Mutations in a nanobody designed against a Chloroflexota response regulator

Target, a response regulator transcription factor from a Chloroflexota bacterium (possibly a single domain): MVSFLQNWIGRSRSLALDTLTDREKQILILVAQGLSNTEIAKYLVISEKTVRNHITHILAKLGLSTRAELIATAWRNGWLTNL

Starting nanobody: EVQLVESGGGLVQPGGSLRLSCAASGRTSSVQSMAWFRQAPGQEREFVAGILLHVDINLYADSVRGRFTNSRDNSKNTLYLQMNSLRAEDTAVYYCAAARSFLVRRLLKPSGLDYWGQGTLVTVSS

Predicted structure:
Amino acid sequence: MVSFLQNWIGRSRSLALDTLTDREKQILILVAQGLSNTEIAKYLVISEKTVRNHITHILAKLGLSTRAELIATAWRNGWLTNL
Amino acid sequence: EVQLVESGGGLVQPGGSLRLSCAASGRTSSVQSMAWFRQAPGQEREFVAGILLHVDINLYADSVRGRFTNSRDNSKNTLYLQMNSLRAEDTAVYYCAAARSFLVRRLLKPSGLDYWGQGTLVTVSS
């Protein structure tokens, strides 16, 4: 019983994240951990423009409007531990 | 308990290369992140490079970007640090460290790491 429900919920979260590229998933994880665009660009060794473009695409793919919504959604869905 | 053993340090000329290894053993399934730190005489340990293992995110300090590269062999529980274009300021004892947390903010600071190796000396001198 519990494993069926958890498997269905996990499949739902996996399907939402499947629309993201590997780089988008990496950026999502760092954003959800509270890193700034400058910090993400620094540590991943990419430009801030590239970071902003990825965040825009992540928001669009997930149907979210703001960084705050992205952070809240990632934590609520447990994406930081399941990616 | 997790044990970390570094190797590969030595004396090298400026512009040279070294490859450090960090072999992890024990309850390694609890490890979520690993990092390299270094400490020069009279200085605090500073972050060099790190990895969030399950998502394969590699992070680098600005001072080493483009010159140092993390890689790993999961079958051997080993993290590697390839160090190229070495400079005198890279001279330090290099430490491997690991954490049960995947939070970047813990990985970036010595106080955020749960397990430490004994260190391996890298000397860059002509």

The site is largely helical. The nanobody's CDR2 lies against target Gln26, Ile29 and Leu30, its CDR3 reaches target Gln33 through Glu39, and framework residues meet target Lys42, Tyr43 and Val45. Numbering is sequential along each chain, and all mutations are in the nanobody. All structures and effects come from computation, not from experiment.

The first mutant, R105Q in CDR3, reduces predicted binding. Arg105 forms a salt bridge with target Glu39 and a hydrogen bond to the Gly34 backbone, whereas the shorter, neutral glutamine holds no steady contact. Losing this anchor probably explains the result.

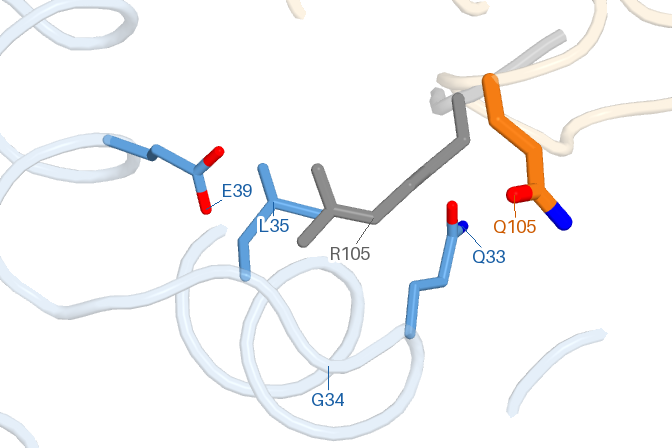
R105Q near target Gln33, Gly34, Leu35 and Glu39, with the old side chain gray, the new one orange and target residues blue. Here and below, any dashes link polar atoms that lie close in one sampled model; the text follows the consensus of the predictions, so the two can differ.

Together, D56R, L59K and L103R are predicted to be severely damaging. The original residues contact target Gln26, Tyr43 and Gln33, respectively, but the mutant cannot be placed reliably. The added positive charges may suit these uncharged partners poorly.

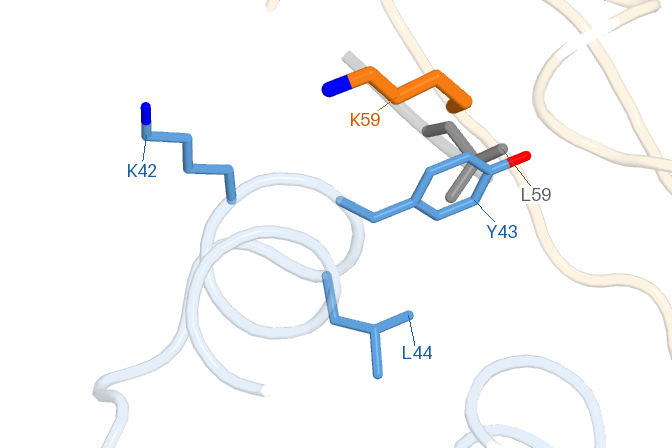
L59K beside target Lys42, Tyr43 and Leu44.

V55F in CDR2 is computed to be favorable and becomes the running best. Valine touches target Ile29 and Leu83, and phenylalanine also reaches Leu80. The larger ring appears to fill this hydrophobic patch better.

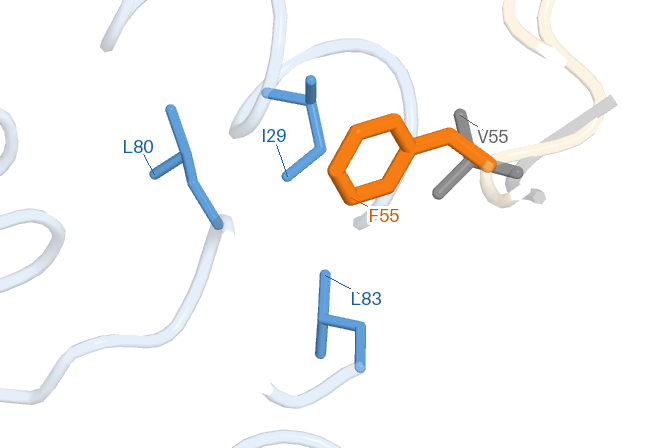
V55F among target Ile29, Leu80 and Leu83.

H54W with R105K gives a predicted loss. Tryptophan stays against target Leu83 but lacks the histidine's hydrogen bond to its backbone. Lysine, although positive, keeps neither the Glu39 nor the Gly34 interaction, suggesting that charge alone cannot replace arginine's branched, hydrogen-bonding tip.

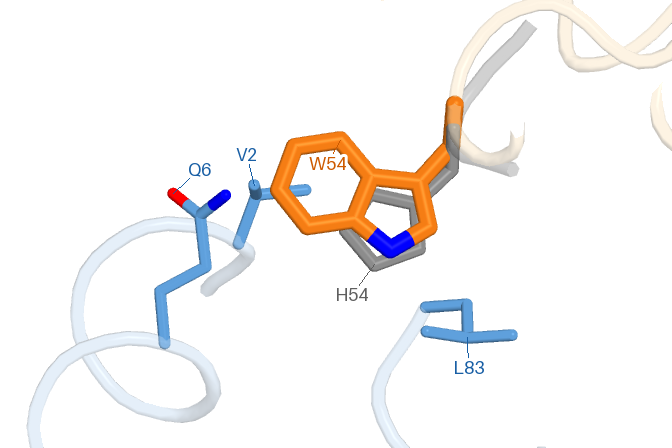
H54W near target Val2, Gln6 and Leu83.

With F55Y, L103T and R105G, predicted binding is greatly reduced. Tyr55 leaves target Leu80 and Leu83 for Lys25 and Gln26, while Thr103, like the leucine, only grazes target Gln33. Glycine removes the Arg105 interactions, a plausible cause, and framework contacts with target Tyr43 and Val45 are also lost.

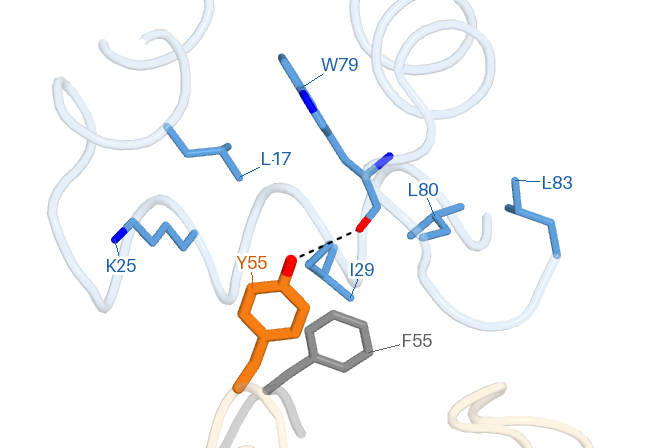
F55Y with target Lys25, Ile29, Leu80 and Leu83.

The combination F55Y, F102G and L108V is predicted to be advantageous and is carried forward. Tyr55 gives up target Leu80 and Leu83 but keeps Ile29 and hydrogen-bonds to the Thr81 backbone. Gly102 retains the backbone bond to target Gln33, and Val108 still meets Tyr43. Nanobody Gln32 and His54 now touch target Asn82, perhaps because removing the ring at 102 makes room.

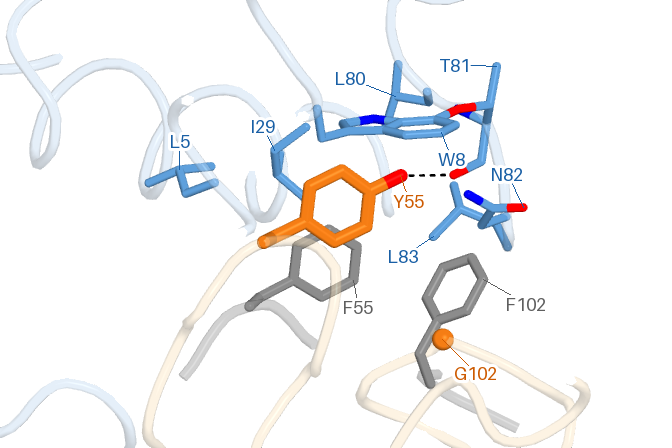
F55Y and F102G near target Ile29, Leu80, Thr81 and Asn82.

A large predicted loss follows I57Y with R105M, and the complex has no dependable model. Ile57 had nestled among target Gln26, Ile29 and Leu30, where tyrosine may be too bulky, and methionine cannot form a salt bridge with Glu39.

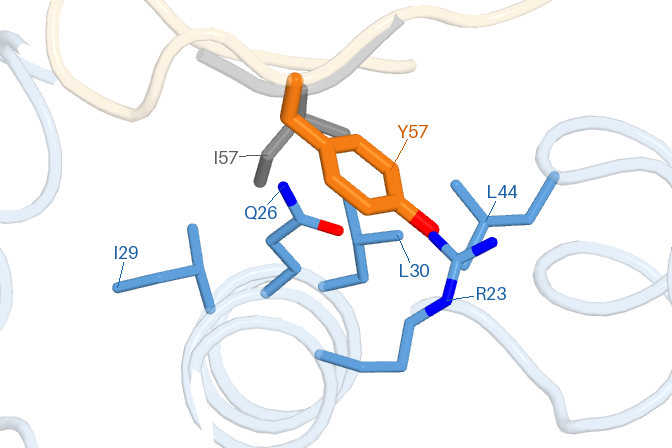
I57Y, overlaid on the earlier design's pose, with target Gln26, Ile29 and Leu30.

L103F with V104N is computed to be highly unfavorable. Leu103 had touched target Gln33 and Leu83, and Val104 had rested against Leu35 and Tyr43. The mutant's position is uncertain, but a polar asparagine may be a poor match for valine's nonpolar neighbors.

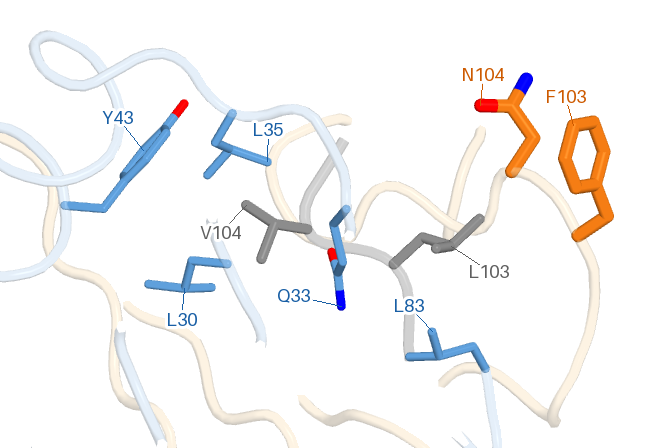
V104N and L103F, overlaid on the earlier design's pose, with target Gln33, Leu35, Tyr43 and Leu83.

Predicted binding is reduced by Y55V and G102F, which restore the starting residues. Phe102 touches target Leu80 and Thr81, but the hydrogen bond from position 55 to Thr81 disappears, as do the Asn82 contacts. This supports the Tyr55 and Gly102 pair without separating their contributions.

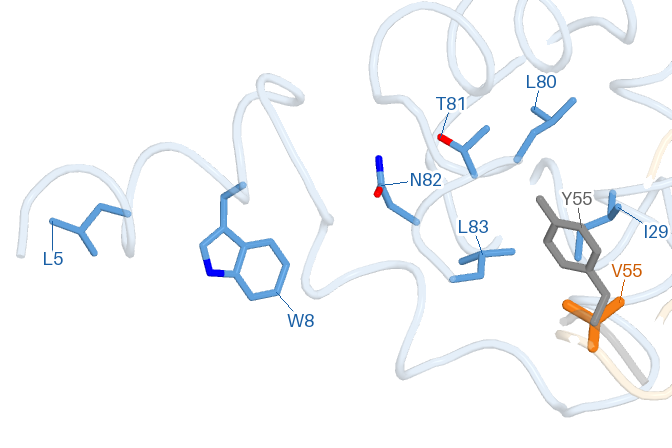
Y55V near target Ile29, Thr81 and Asn82.

The mutant carrying Q32E, H54S and I57P shows a steep predicted loss. Glu32 stays against target Asn82, but Ser54 leaves it. Pro57 keeps target Gln26 while losing Ile29 and Leu30, and neighboring Asp56 loses its backbone bond to Gln26. Proline may both distort CDR2 and uncover hydrophobic surface.

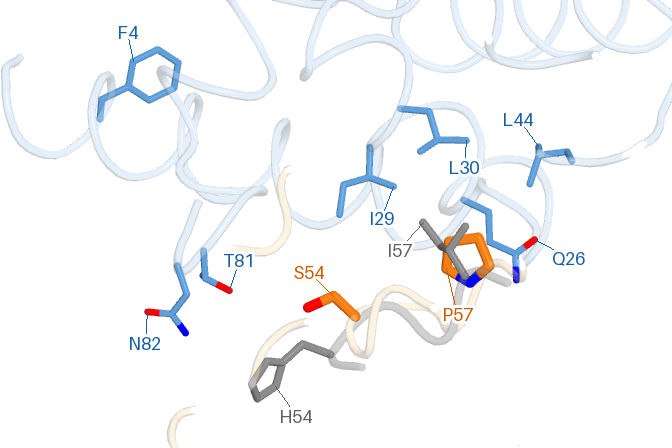
I57P and H54S with target Gln26, Ile29, Leu30 and Asn82.

G102V with V108E is computed to be unfavorable. Val102 adds contacts with target Ile29 and Leu80, and Glu108 hydrogen-bonds to Tyr43 where valine made a nonpolar contact. However, the nanobody shifts, losing its Asn82 contacts and the contact between its Phe47 and target Tyr43, which may outweigh the additions.

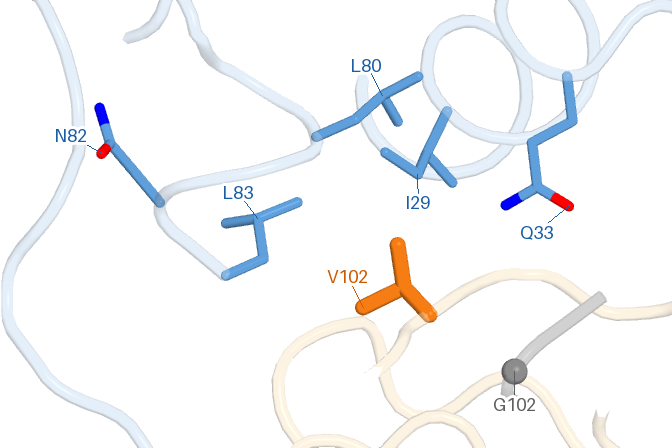
G102V near target Ile29, Gln33, Leu80 and Asn82.

H54S, Y55F and V108P together are predicted to be very damaging. Ser54 loses target Asn82, and Phe55 trades the hydroxyl's bond to Thr81 for a backbone bond to Gln26. Pro108 only brushes target Tyr43, which also loses nanobody Phe47, so both ends of the interface appear to loosen.

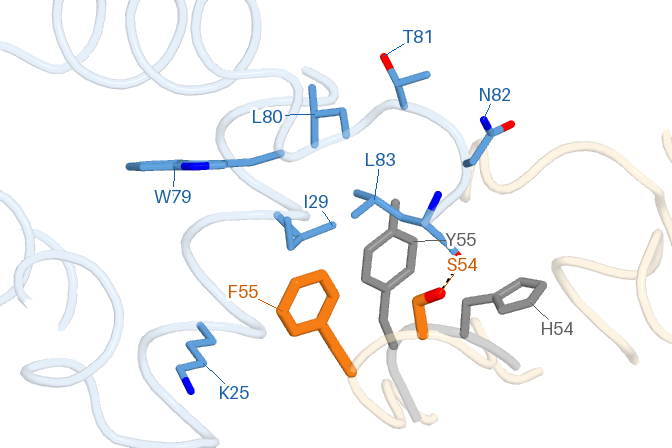
Y55F and H54S with target Ile29, Thr81 and Asn82.

Predicted binding is improved by Q32K with L103F, and this mutant becomes the running best. Phe103 keeps target Gln33 and Leu83 and adds Trp75, whereas Lys32 sits more loosely against Asn82 than glutamine did. The aromatic contact is the likelier source of the gain, which also points to V104N as the problem in the earlier pairing.

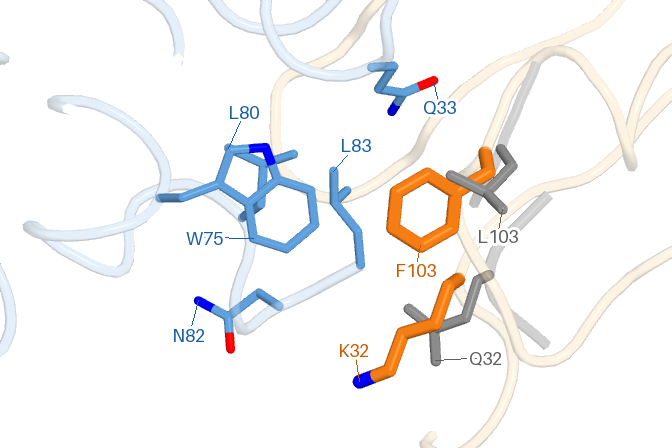
L103F and Q32K with target Gln33, Trp75, Asn82 and Leu83.

L52E with A99L yields a predicted gain, and both are kept. Leu52 only skimmed target Leu30 and Gln33, whereas Glu52 lies against Leu83. Position 99 has no steady target contact either way. Nanobody Val104 exchanges target Tyr43 for Leu30, and His54 loses a hydrogen bond to Asn82. These contacts do not clearly explain the gain.

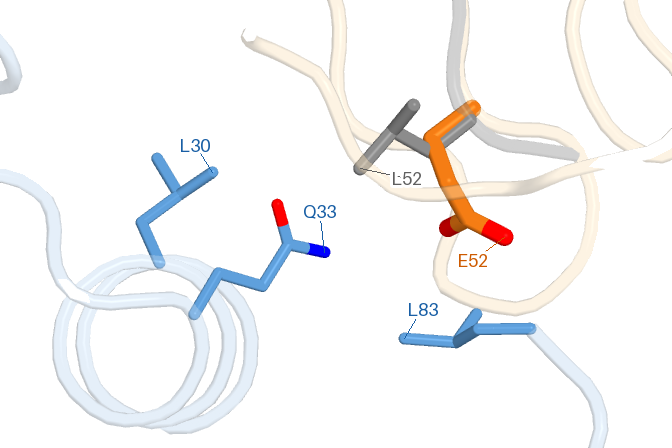
L52E near target Leu30, Gln33 and Leu83.

For Y55R, predicted binding is sharply reduced, and no reliable arrangement emerges. In the running best, Tyr55 lies against target Ile29 and Leu83 and hydrogen-bonds to Gln26 and the Trp79 backbone. A flexible, charged side chain probably fits this hydrophobic patch poorly.

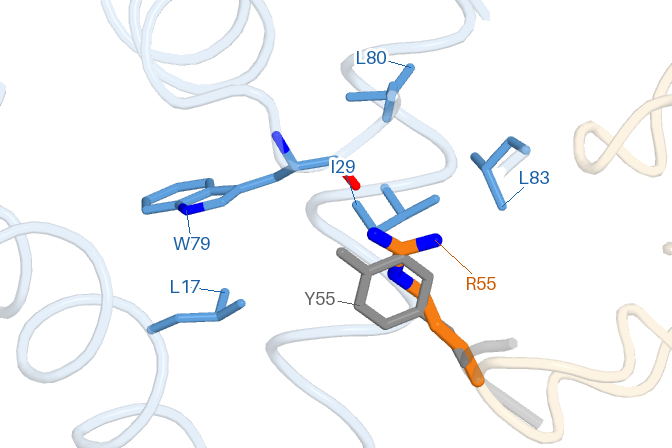
Y55R, overlaid on the earlier design's pose, with target Ile29, Trp79, Leu80 and Leu83.

Combining Y55W, G102Y and F103Q is computed to be strongly unfavorable. Trp55 extends to target Leu17 and Lys25 but drops the Trp79 bond, and Tyr102 touches Leu83. Gln103 gives up target Trp75, Leu80 and Leu83. Extra bulk at 55 and 102 apparently cannot make up for the lost contacts.

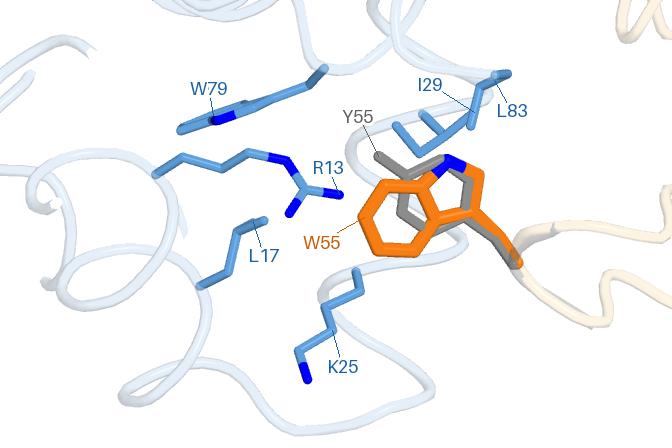
Y55W with target Leu17, Lys25, Ile29 and Trp79.

D56A, L59P and V104I bring a predicted loss. Ala56 keeps the backbone bond to target Gln26, and Pro59 still touches Tyr43. Ile104 retains target Leu30 and Gln33 but swaps Leu35 for Tyr43. Such small contact changes leave the cause unclear.

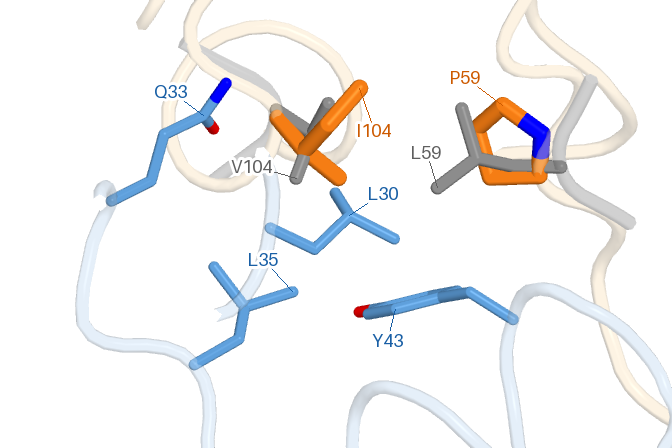
V104I and L59P with target Leu30, Gln33, Leu35 and Tyr43.

The best design overall carries Q32K, L52E, V55Y, A99L, F102G, L103F and L108V. Its interface is modelled with confidence, and its predicted binding is greatly improved over the start.

Final nanobody: EVQLVESGGGLVQPGGSLRLSCAASGRTSSVKSMAWFRQAPGQEREFVAGIELHYDINLYADSVRGRFTNSRDNSKNTLYLQMNSLRAEDTAVYYCAALRSGFVRRLVKPSGLDYWGQGTLVTVSS

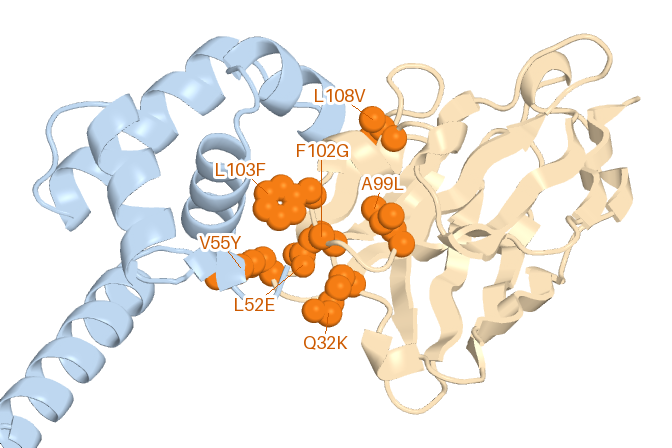
The final complex, with the target pale blue, the nanobody pale orange and side chains that differ from the start as orange spheres.

The predictions favor a binder that covers this target's hydrophobic patches and holds on with well-placed polar bonds. Position 105 calls for arginine, which engages target Glu39 and the Gly34 backbone. Position 55 favors an aromatic ring against target Ile29 and Leu83, with tyrosine also able to bond to nearby backbone. Phenylalanine suits 103, facing target Trp75, Leu80 and Leu83, alongside glycine at 102, whose bond to Gln33 needs no side chain.

The best models also keep compact nonpolar residues at 57 and 104 against target Ile29, Leu30 and Leu35, His54 beside target Asn82, and Phe47, Leu59, Tyr60 and Val108 around target Tyr43. The predictions most directly disfavor replacing Arg105 or putting arginine at 55. On evidence from combined mutations only, they also argue against polar residues at 103 and 104, larger residues at 102, replacing His54, and proline at 57, 59 or 108.